The target is a DUF6894 domain-containing protein from Brevundimonas.

Target sequence: MTCGTAYHPLYRFALFGHHSAFCAEIAAATDDDAYREALRFMGELLKEGDTGRDDGFSYRVTVTAIDGRRICDITSCGANHASRD

Starting nanobody, numbered sequentially like the target: EVQLVESGGGTVQPGGSLRLSCEVSGTTLKNLIYGWDRQAPGKQRELVATIDFVGITNYADSVKGRFAISRDKDKNTVYLEMNNLKPEDTAVYYCDVRLSLLGILFNDDSWGQGTQVTVSS

A model of the two together, with the target as the first chain:
Amino acid sequence: MTCGTAYHPLYRFALFGHHSAFCAEIAAATDDDAYREALRFMGELLKEGDTGRDDGFSYRVTVTAIDGRRICDITSCGANHASRD
Amino acid sequence: EVQLVESGGGTVQPGGSLRLSCEVSGTTLKNLIYGWDRQAPGKQRELVATIDFVGITNYADSVKGRFAISRDKDKNTVYLEMNNLKPEDTAVYYCDVRLSLLGILFNDDSWGQGTQVTVSS
Repeated sequence: MTCGTAYHPLYRFALFGHHSAFCAEIAAATDDDAYREALRFMGELLKEGDTGRDDGFSYRVTVTAIDGRRICDITSCGANHASRD
Repeated sequence: EVQLVESGGGTVQPGGSLRLSCEVSGTTLKNLIYGWDRQAPGKQRELVATIDFVGITNYADSVKGRFAISRDKDKNTVYLEMNNLKPEDTAVYYCDVRLSLLGILFNDDSWGQGTQVTVSS
């Protein structure tokens, strides 16, 4: 589990489902690495979330550096109308 | 929207018991970890108990053997059974939730009003 990345700066990740934000501070080597990590979290939300609903889903991932710089704001949404009989 | 609604607080004598409830409404992700925190006046917020999505529980040392957390998946409700209450347990109790993704724990950014527990001597 340890990977020798102890000196990477921290970023605040906020993950939004329908209703509430879930937040963590996560180390990444660069702003671009933080952005790529945000993309991975968005993918996981899509895999683990209830995306089969015909009334839709909406997820958002934001990343801010600890100095306040906004790094990224990623959004996904969709609806599965095929789930109707 | 998803809401965490705490209830069951009140005033009891030392040695008494209370059961707190947290109703979870709305749609949410499957890998959620529920817990109870508390904050007494002038004190830092303290994690009291957690229960994860497979049912594994964890407790603060100050409440081990006296408090029990449980989850009713059918009612989407989390409970905290508090027994042998002491004046030191007086606090506002908050239900919380964490999300586990890719081995990272994400905390809920917002909290409800909580429920007051008062143990009068």

All structures and binding effects here are computed predictions, not measurements.

The first variant is N31S/N107R/D108A. Binder N31, in CDR1, grazes target E48. In CDR3, N107 makes a backbone hydrogen bond with target C23, and D108 brushes target A21 and F22. The modelled interface improves, and this variant becomes the incumbent. S31 hydrogen-bonds to E48, R107 keeps the backbone bond, and A108 rests against F22. A small nonpolar side chain plausibly suits that ring better than a carboxylate, though no replacement is tested alone.

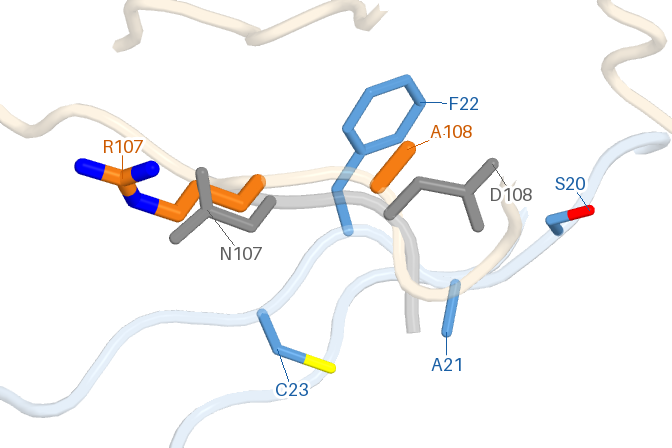
N107R and D108A beside target A21, F22 and C23, with old side chains gray, new ones orange and target residues blue. Throughout, dashed lines are the polar contacts of just the one model drawn; a bond that most other predictions lack is treated as absent in the text.

L102A/I104L/L105R alters CDR3, where L102 lies against target R40, F41 and E44, I104 meets I26 and F41, and L105 skims C23 and A24. Binding is predicted to weaken sharply. The model finds no reliable placement, perhaps because alanine leaves much of the target helix uncovered.

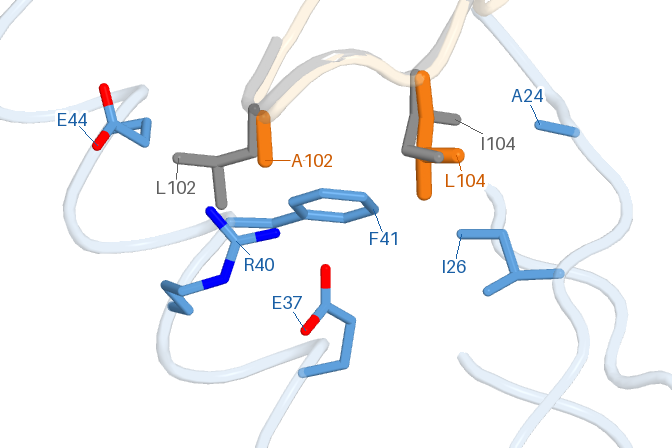
L102A and I104L near target I26, R40, F41 and E44.

L29I/L32Q/L102S replaces two CDR1 leucines touching target F22, plus the leucine on the helix. It scores below the incumbent. I29 meets target L45, Q32 hardly reaches F22, and S102 hydrogen-bonds to target R40, while binder S31 loses its bond to E48. One new polar contact apparently cannot repay these losses.

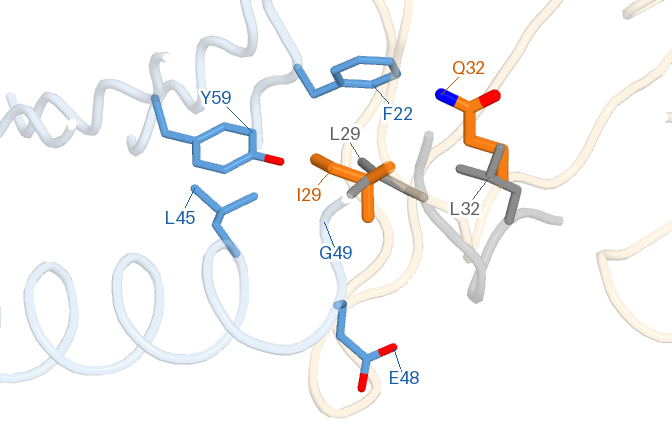
L29I and L32Q near target F22 and L45.

L99T/L105I/F106W changes L99, which touches target F22, the peripheral L105, and F106, which nestles among target L15, F22, C23, A24, I26 and F41. The modelled interface deteriorates severely. No trustworthy pose emerges; tryptophan may fit that hydrophobic site poorly, and threonine offers F22 less nonpolar surface.

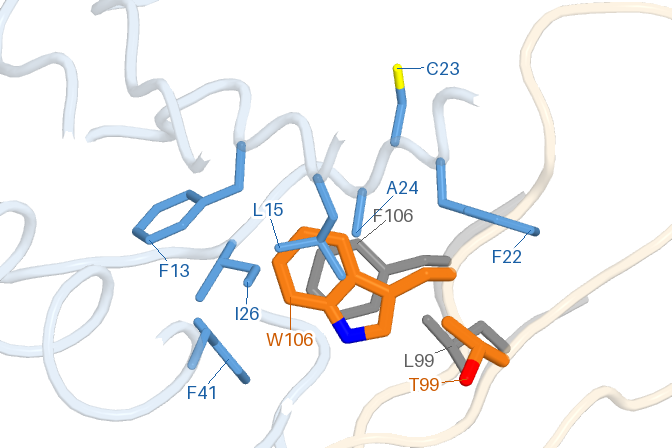
F106W and L99T near target L15, F22, I26 and F41.

K30Y/L105W puts aromatics at two marginal positions: K30 just reaches target E48, and L105 skims C23 and A24. The variant is far less likely to bind, by the model. Its placement is uncertain, and the sparse original contacts do not explain why.

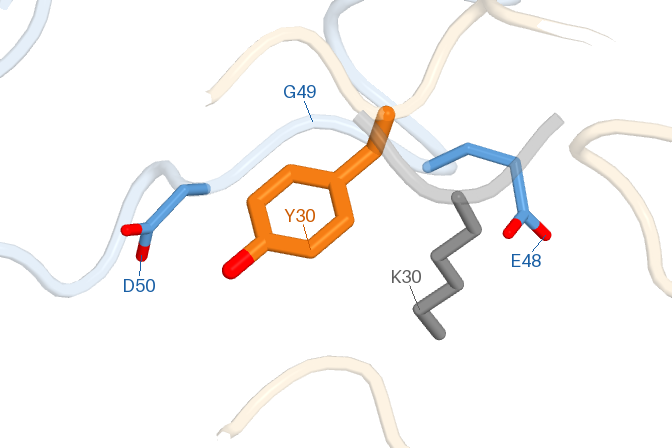
K30Y beside target E48, G49 and D50.

S31N/F106V/D109P removes the serine bonded to target E48, shrinks the phenylalanine in the hydrophobic site, and replaces D109, whose backbone bonds to target A21. The combination is predicted to be deleterious. The binder shifts: N31 bonds to target E44, V106 reaches only A24 and I26, and P109 has no stable contact. Valine probably underfills the site, and proline has no backbone NH to donate.

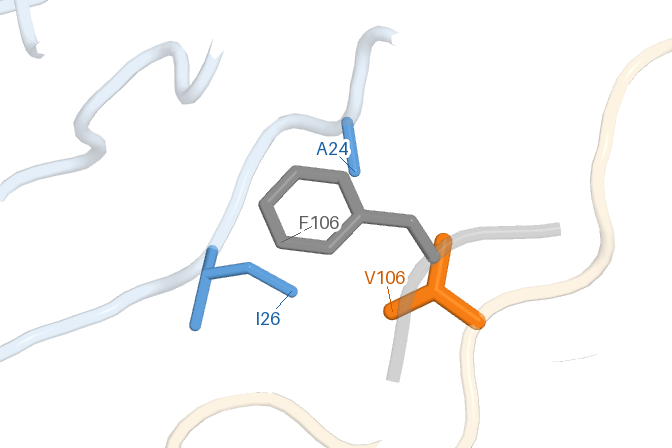
F106V near target A24 and I26, with the old binder laid onto the new pose.

In T28L/L105F/D109H, the outgoing T28 grazes target D50, R53 and Y59, L105 skims C23 and A24, and D109 adjoins A21 and C23. The result scores far below the incumbent. The model cannot settle on a complex; leucine may be ill suited to the polar surroundings of position 28.

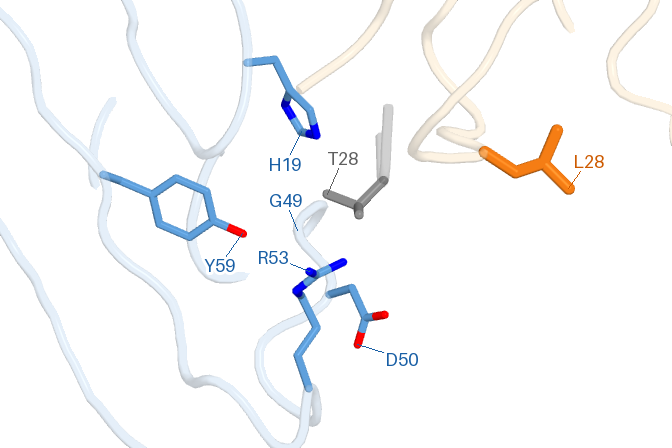
T28L near target D50, R53 and Y59, with the variant laid onto the earlier pose.

G26F/L32A/L102M changes a glycine just within reach of target H19, a leucine on F22 and the leucine on the helix. Binding is predicted to weaken. Binder F26 reaches target F22 as A32 lets go, and M102 retains R40, F41 and E44. However, binder L101 loses E44 and F106 loses I26, suggesting a looser CDR3 fit.

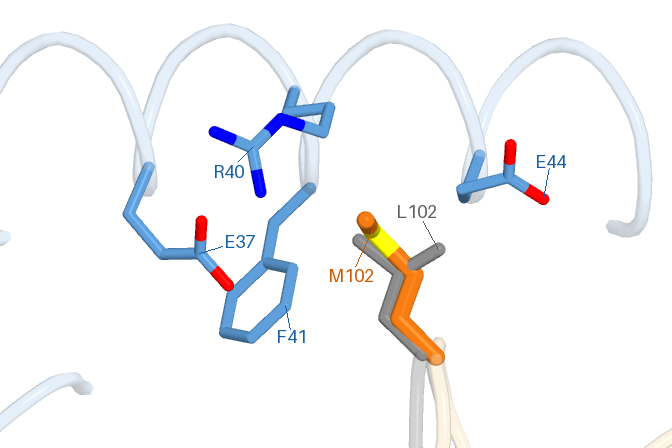
L102M beside target R40, F41 and E44.

R98V/L101Y/F106I replaces R98, at the edge of target F22, L101, which leans on target F41, E44 and L45, and the central F106. The modelled interface deteriorates greatly. No dependable pose remains, possibly because two closely fitted side chains change shape together.

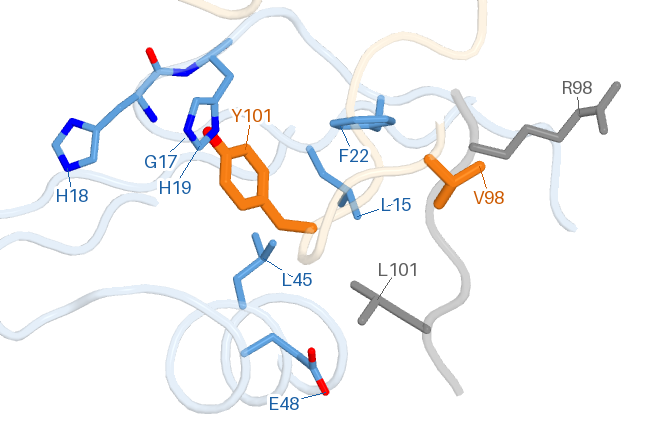
L101Y and R98V near target L15, F22 and L45, with the variant laid onto the earlier pose.

L101M/D109W alters the same leucine and the aspartate beside target A21 and C23. It is predicted to be strongly deleterious. The binder's position becomes uncertain. A bulky indole might disturb the backbone pairing at A21, but methionine could also be responsible.

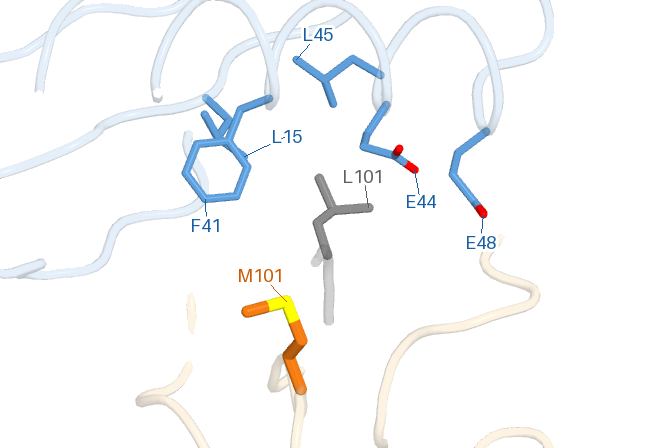
L101M near target F41, E44 and L45, with the variant laid onto the earlier pose.

L29Y/I33V/D109E changes L29, which touches target F22, I33, which has no consistent target contact, and D109, paired with target A21. Binding is predicted to strengthen, making this the incumbent. Y29 spans target F22, L45, E48, G49 and Y59, while E109 preserves the backbone bond and V33 stays out of contact. The ring's broader coverage is the likeliest contributor, although it is not isolated.

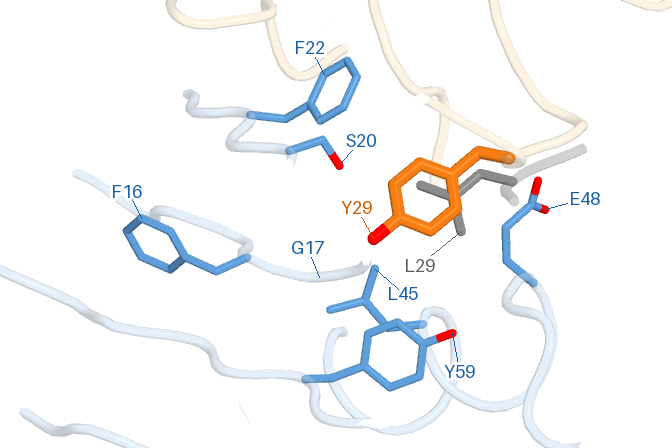
L29Y among target F22, L45, E48 and Y59.

Y29R/S31Y/I104Y replaces that tyrosine, the serine bonded to target E48 and the isoleucine against I26 and F41. The variant scores far below the incumbent. R29 forms a salt bridge with E48 but gives up the ring's packing. Y31 touches E48 without bonding, binder K30 loses its backbone bond there, and Y104 keeps the old partners. Charge pairing seems a poor substitute for the lost packing and hydrogen bonds.

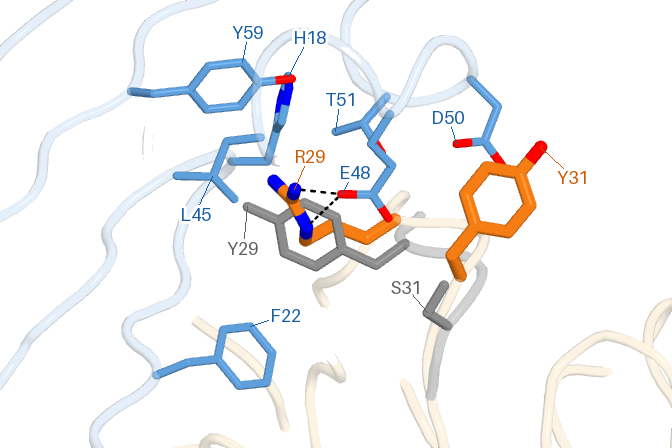
Y29R and S31Y near target F22, L45 and E48.

L102D/R107Y/A108Y changes the leucine on the target helix, the arginine paired with target C23 and the alanine on F22. By the model, it is much less likely to bind. No convincing pose is found. Aspartate would put a negative charge near target F41 and E44, and tyrosine may crowd F22.

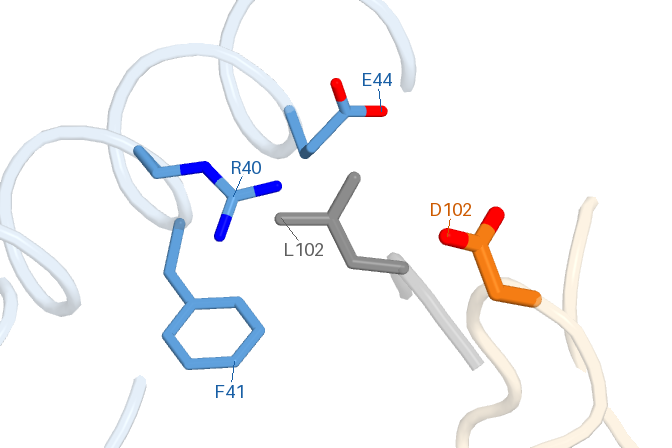
L102D near target R40, F41 and E44, with the variant laid onto the earlier pose.

Y29F/I104T/A108P removes the hydroxyl from the ring spanning target F22, L45 and Y59, shortens the residue on I26 and F41, and replaces the alanine on F22. The effect is predicted to be neutral, so the incumbent stays. F29 keeps most of its partners, and T104 and P108 keep theirs, although binder E109 loses its bond to A21. This suggests that the ring at 29 matters more than its hydroxyl.

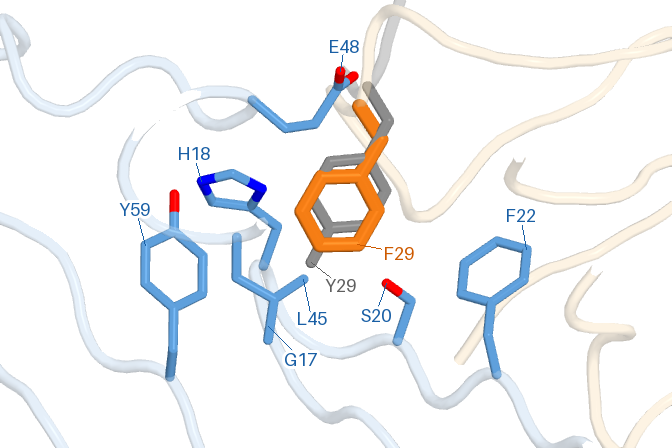
Y29F among target F22, L45, E48 and Y59.

R98L/L102I/R107H changes residues that respectively graze target F22, cover R40, F41 and E44, and pair with C23. The modelled interface deteriorates sharply. The complex cannot be placed reliably. Isoleucine branches closer to the backbone than leucine and may fit differently, but the cause is unresolved.

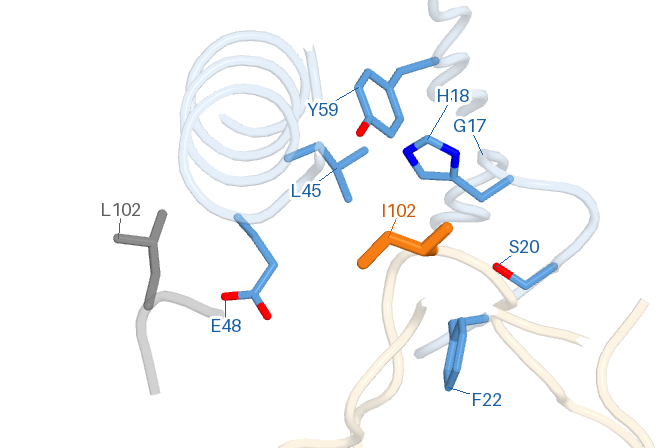
L102I, with the variant laid onto the earlier pose and target F22, L45, E48 and Y59 drawn.

V97L/L101Y/F106T enlarges a valine at the fringe of target F22 and replaces L101 and F106, which both touch target F41. Binding is predicted to weaken greatly. There is no credible pose, and small, polar threonine is probably a poor filler for the hydrophobic site.

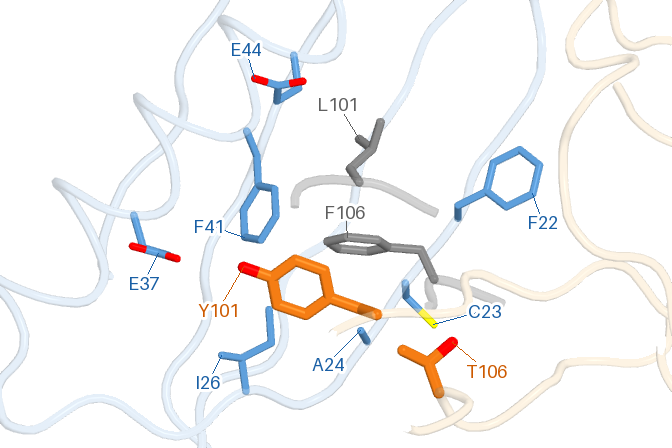
F106T and L101Y near target F22, I26 and F41, with the variant laid onto the earlier pose.

S31R/L102T/F106G alters the serine bonded to target E48, the leucine on the helix and the central phenylalanine. It is predicted to be highly deleterious. The model finds no firm placement, plausibly because glycine empties the hydrophobic site while threonine covers less of the helix.

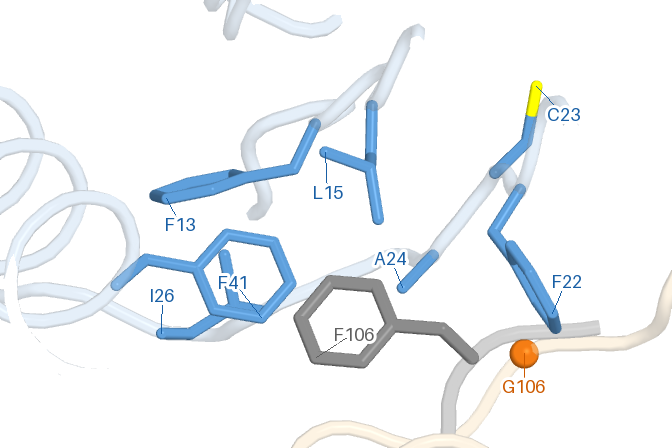
F106G near target L15, F22, I26 and F41.

R98S/I104V shortens the arginine grazing target F22 and the isoleucine against I26 and F41. It scores above the incumbent and takes its place. S98 stays marginal and V104 keeps both partners. Elsewhere, binder Y29 and S110 gain hydrogen bonds to target H19 and S20 respectively, while binder E1 loses its bond to H19 and L32 leaves F22. The smaller side chains may let the loops settle differently, but their own contacts do not explain the gain.

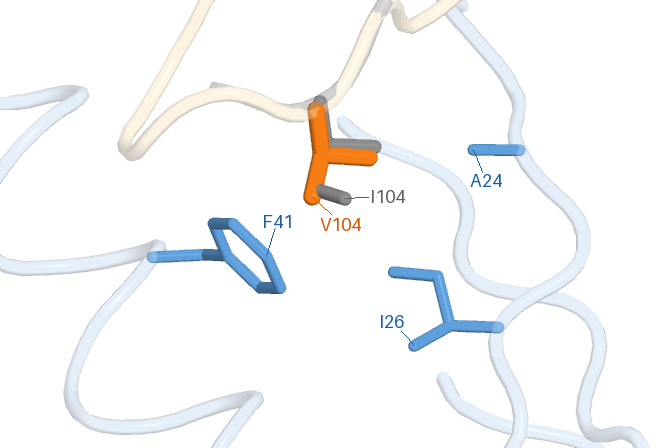
I104V beside target A24, I26 and F41.

L101W/F106W/S110L enlarges the leucine on target F41 and E44 and the central phenylalanine, and replaces the serine bonded to S20. The variant scores far below the incumbent. Both tryptophans reach more of the target, and W101 bonds to E48. However, L110 loses contact, and binder Y29 loses L45, E48 and its bond to H19. W101 seems to compete with Y29 for the same surface, so added contacts need not help.

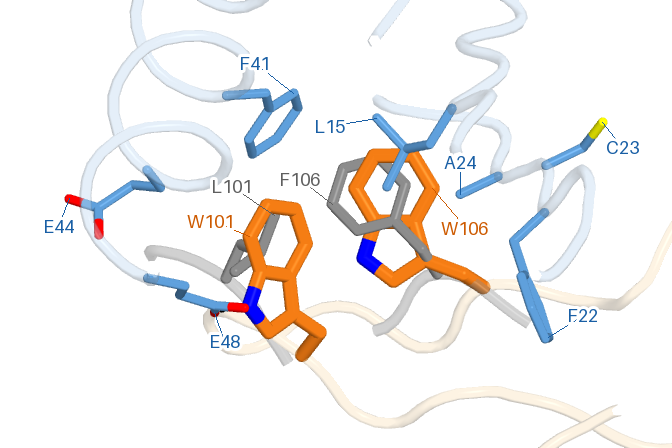
F106W and L101W near target L15, F22, F41 and E48.

The best design carries L29Y/N31S/I33V/R98S/I104V/N107R/D108A/D109E. It is much more likely to bind than the starting nanobody, by the model, and its interface is predicted with confidence.

Final sequence: EVQLVESGGGTVQPGGSLRLSCEVSGTTYKSLVYGWDRQAPGKQRELVATIDFVGITNYADSVKGRFAISRDKDKNTVYLEMNNLKPEDTAVYYCDVSLSLLGVLFRAESWGQGTQVTVSS

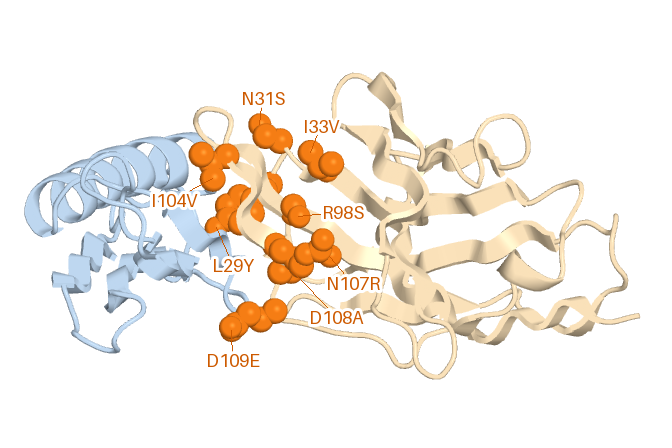
The whole final complex, with the target pale blue, the binder pale orange and side chains that differ from the start as orange spheres.

The predictions favor a binder that covers the hydrophobic surface around target F22 and F41. They favor phenylalanine at binder position 106, leucines at 101 and 102 against the helix, and a compact, beta-branched residue such as valine at 104. Position 29 suits an aromatic ring reaching target F22 and L45, while L99 and a small residue at 108 also cover F22. Around this core, they favor serine at 31 for target E48, serine at 110 for target S20, and backbone hydrogen bonds from 107 and 109 to target C23 and A21.

They disfavor resizing F106, trading nonpolar packing for an isolated polar contact, and adding bulk that displaces neighbors. Every variant altering binder L101, L102, L105 or F106 scores lower, even though L105 hardly contacts the target. Because replacements are always combined, these preferences remain inferences about individual positions.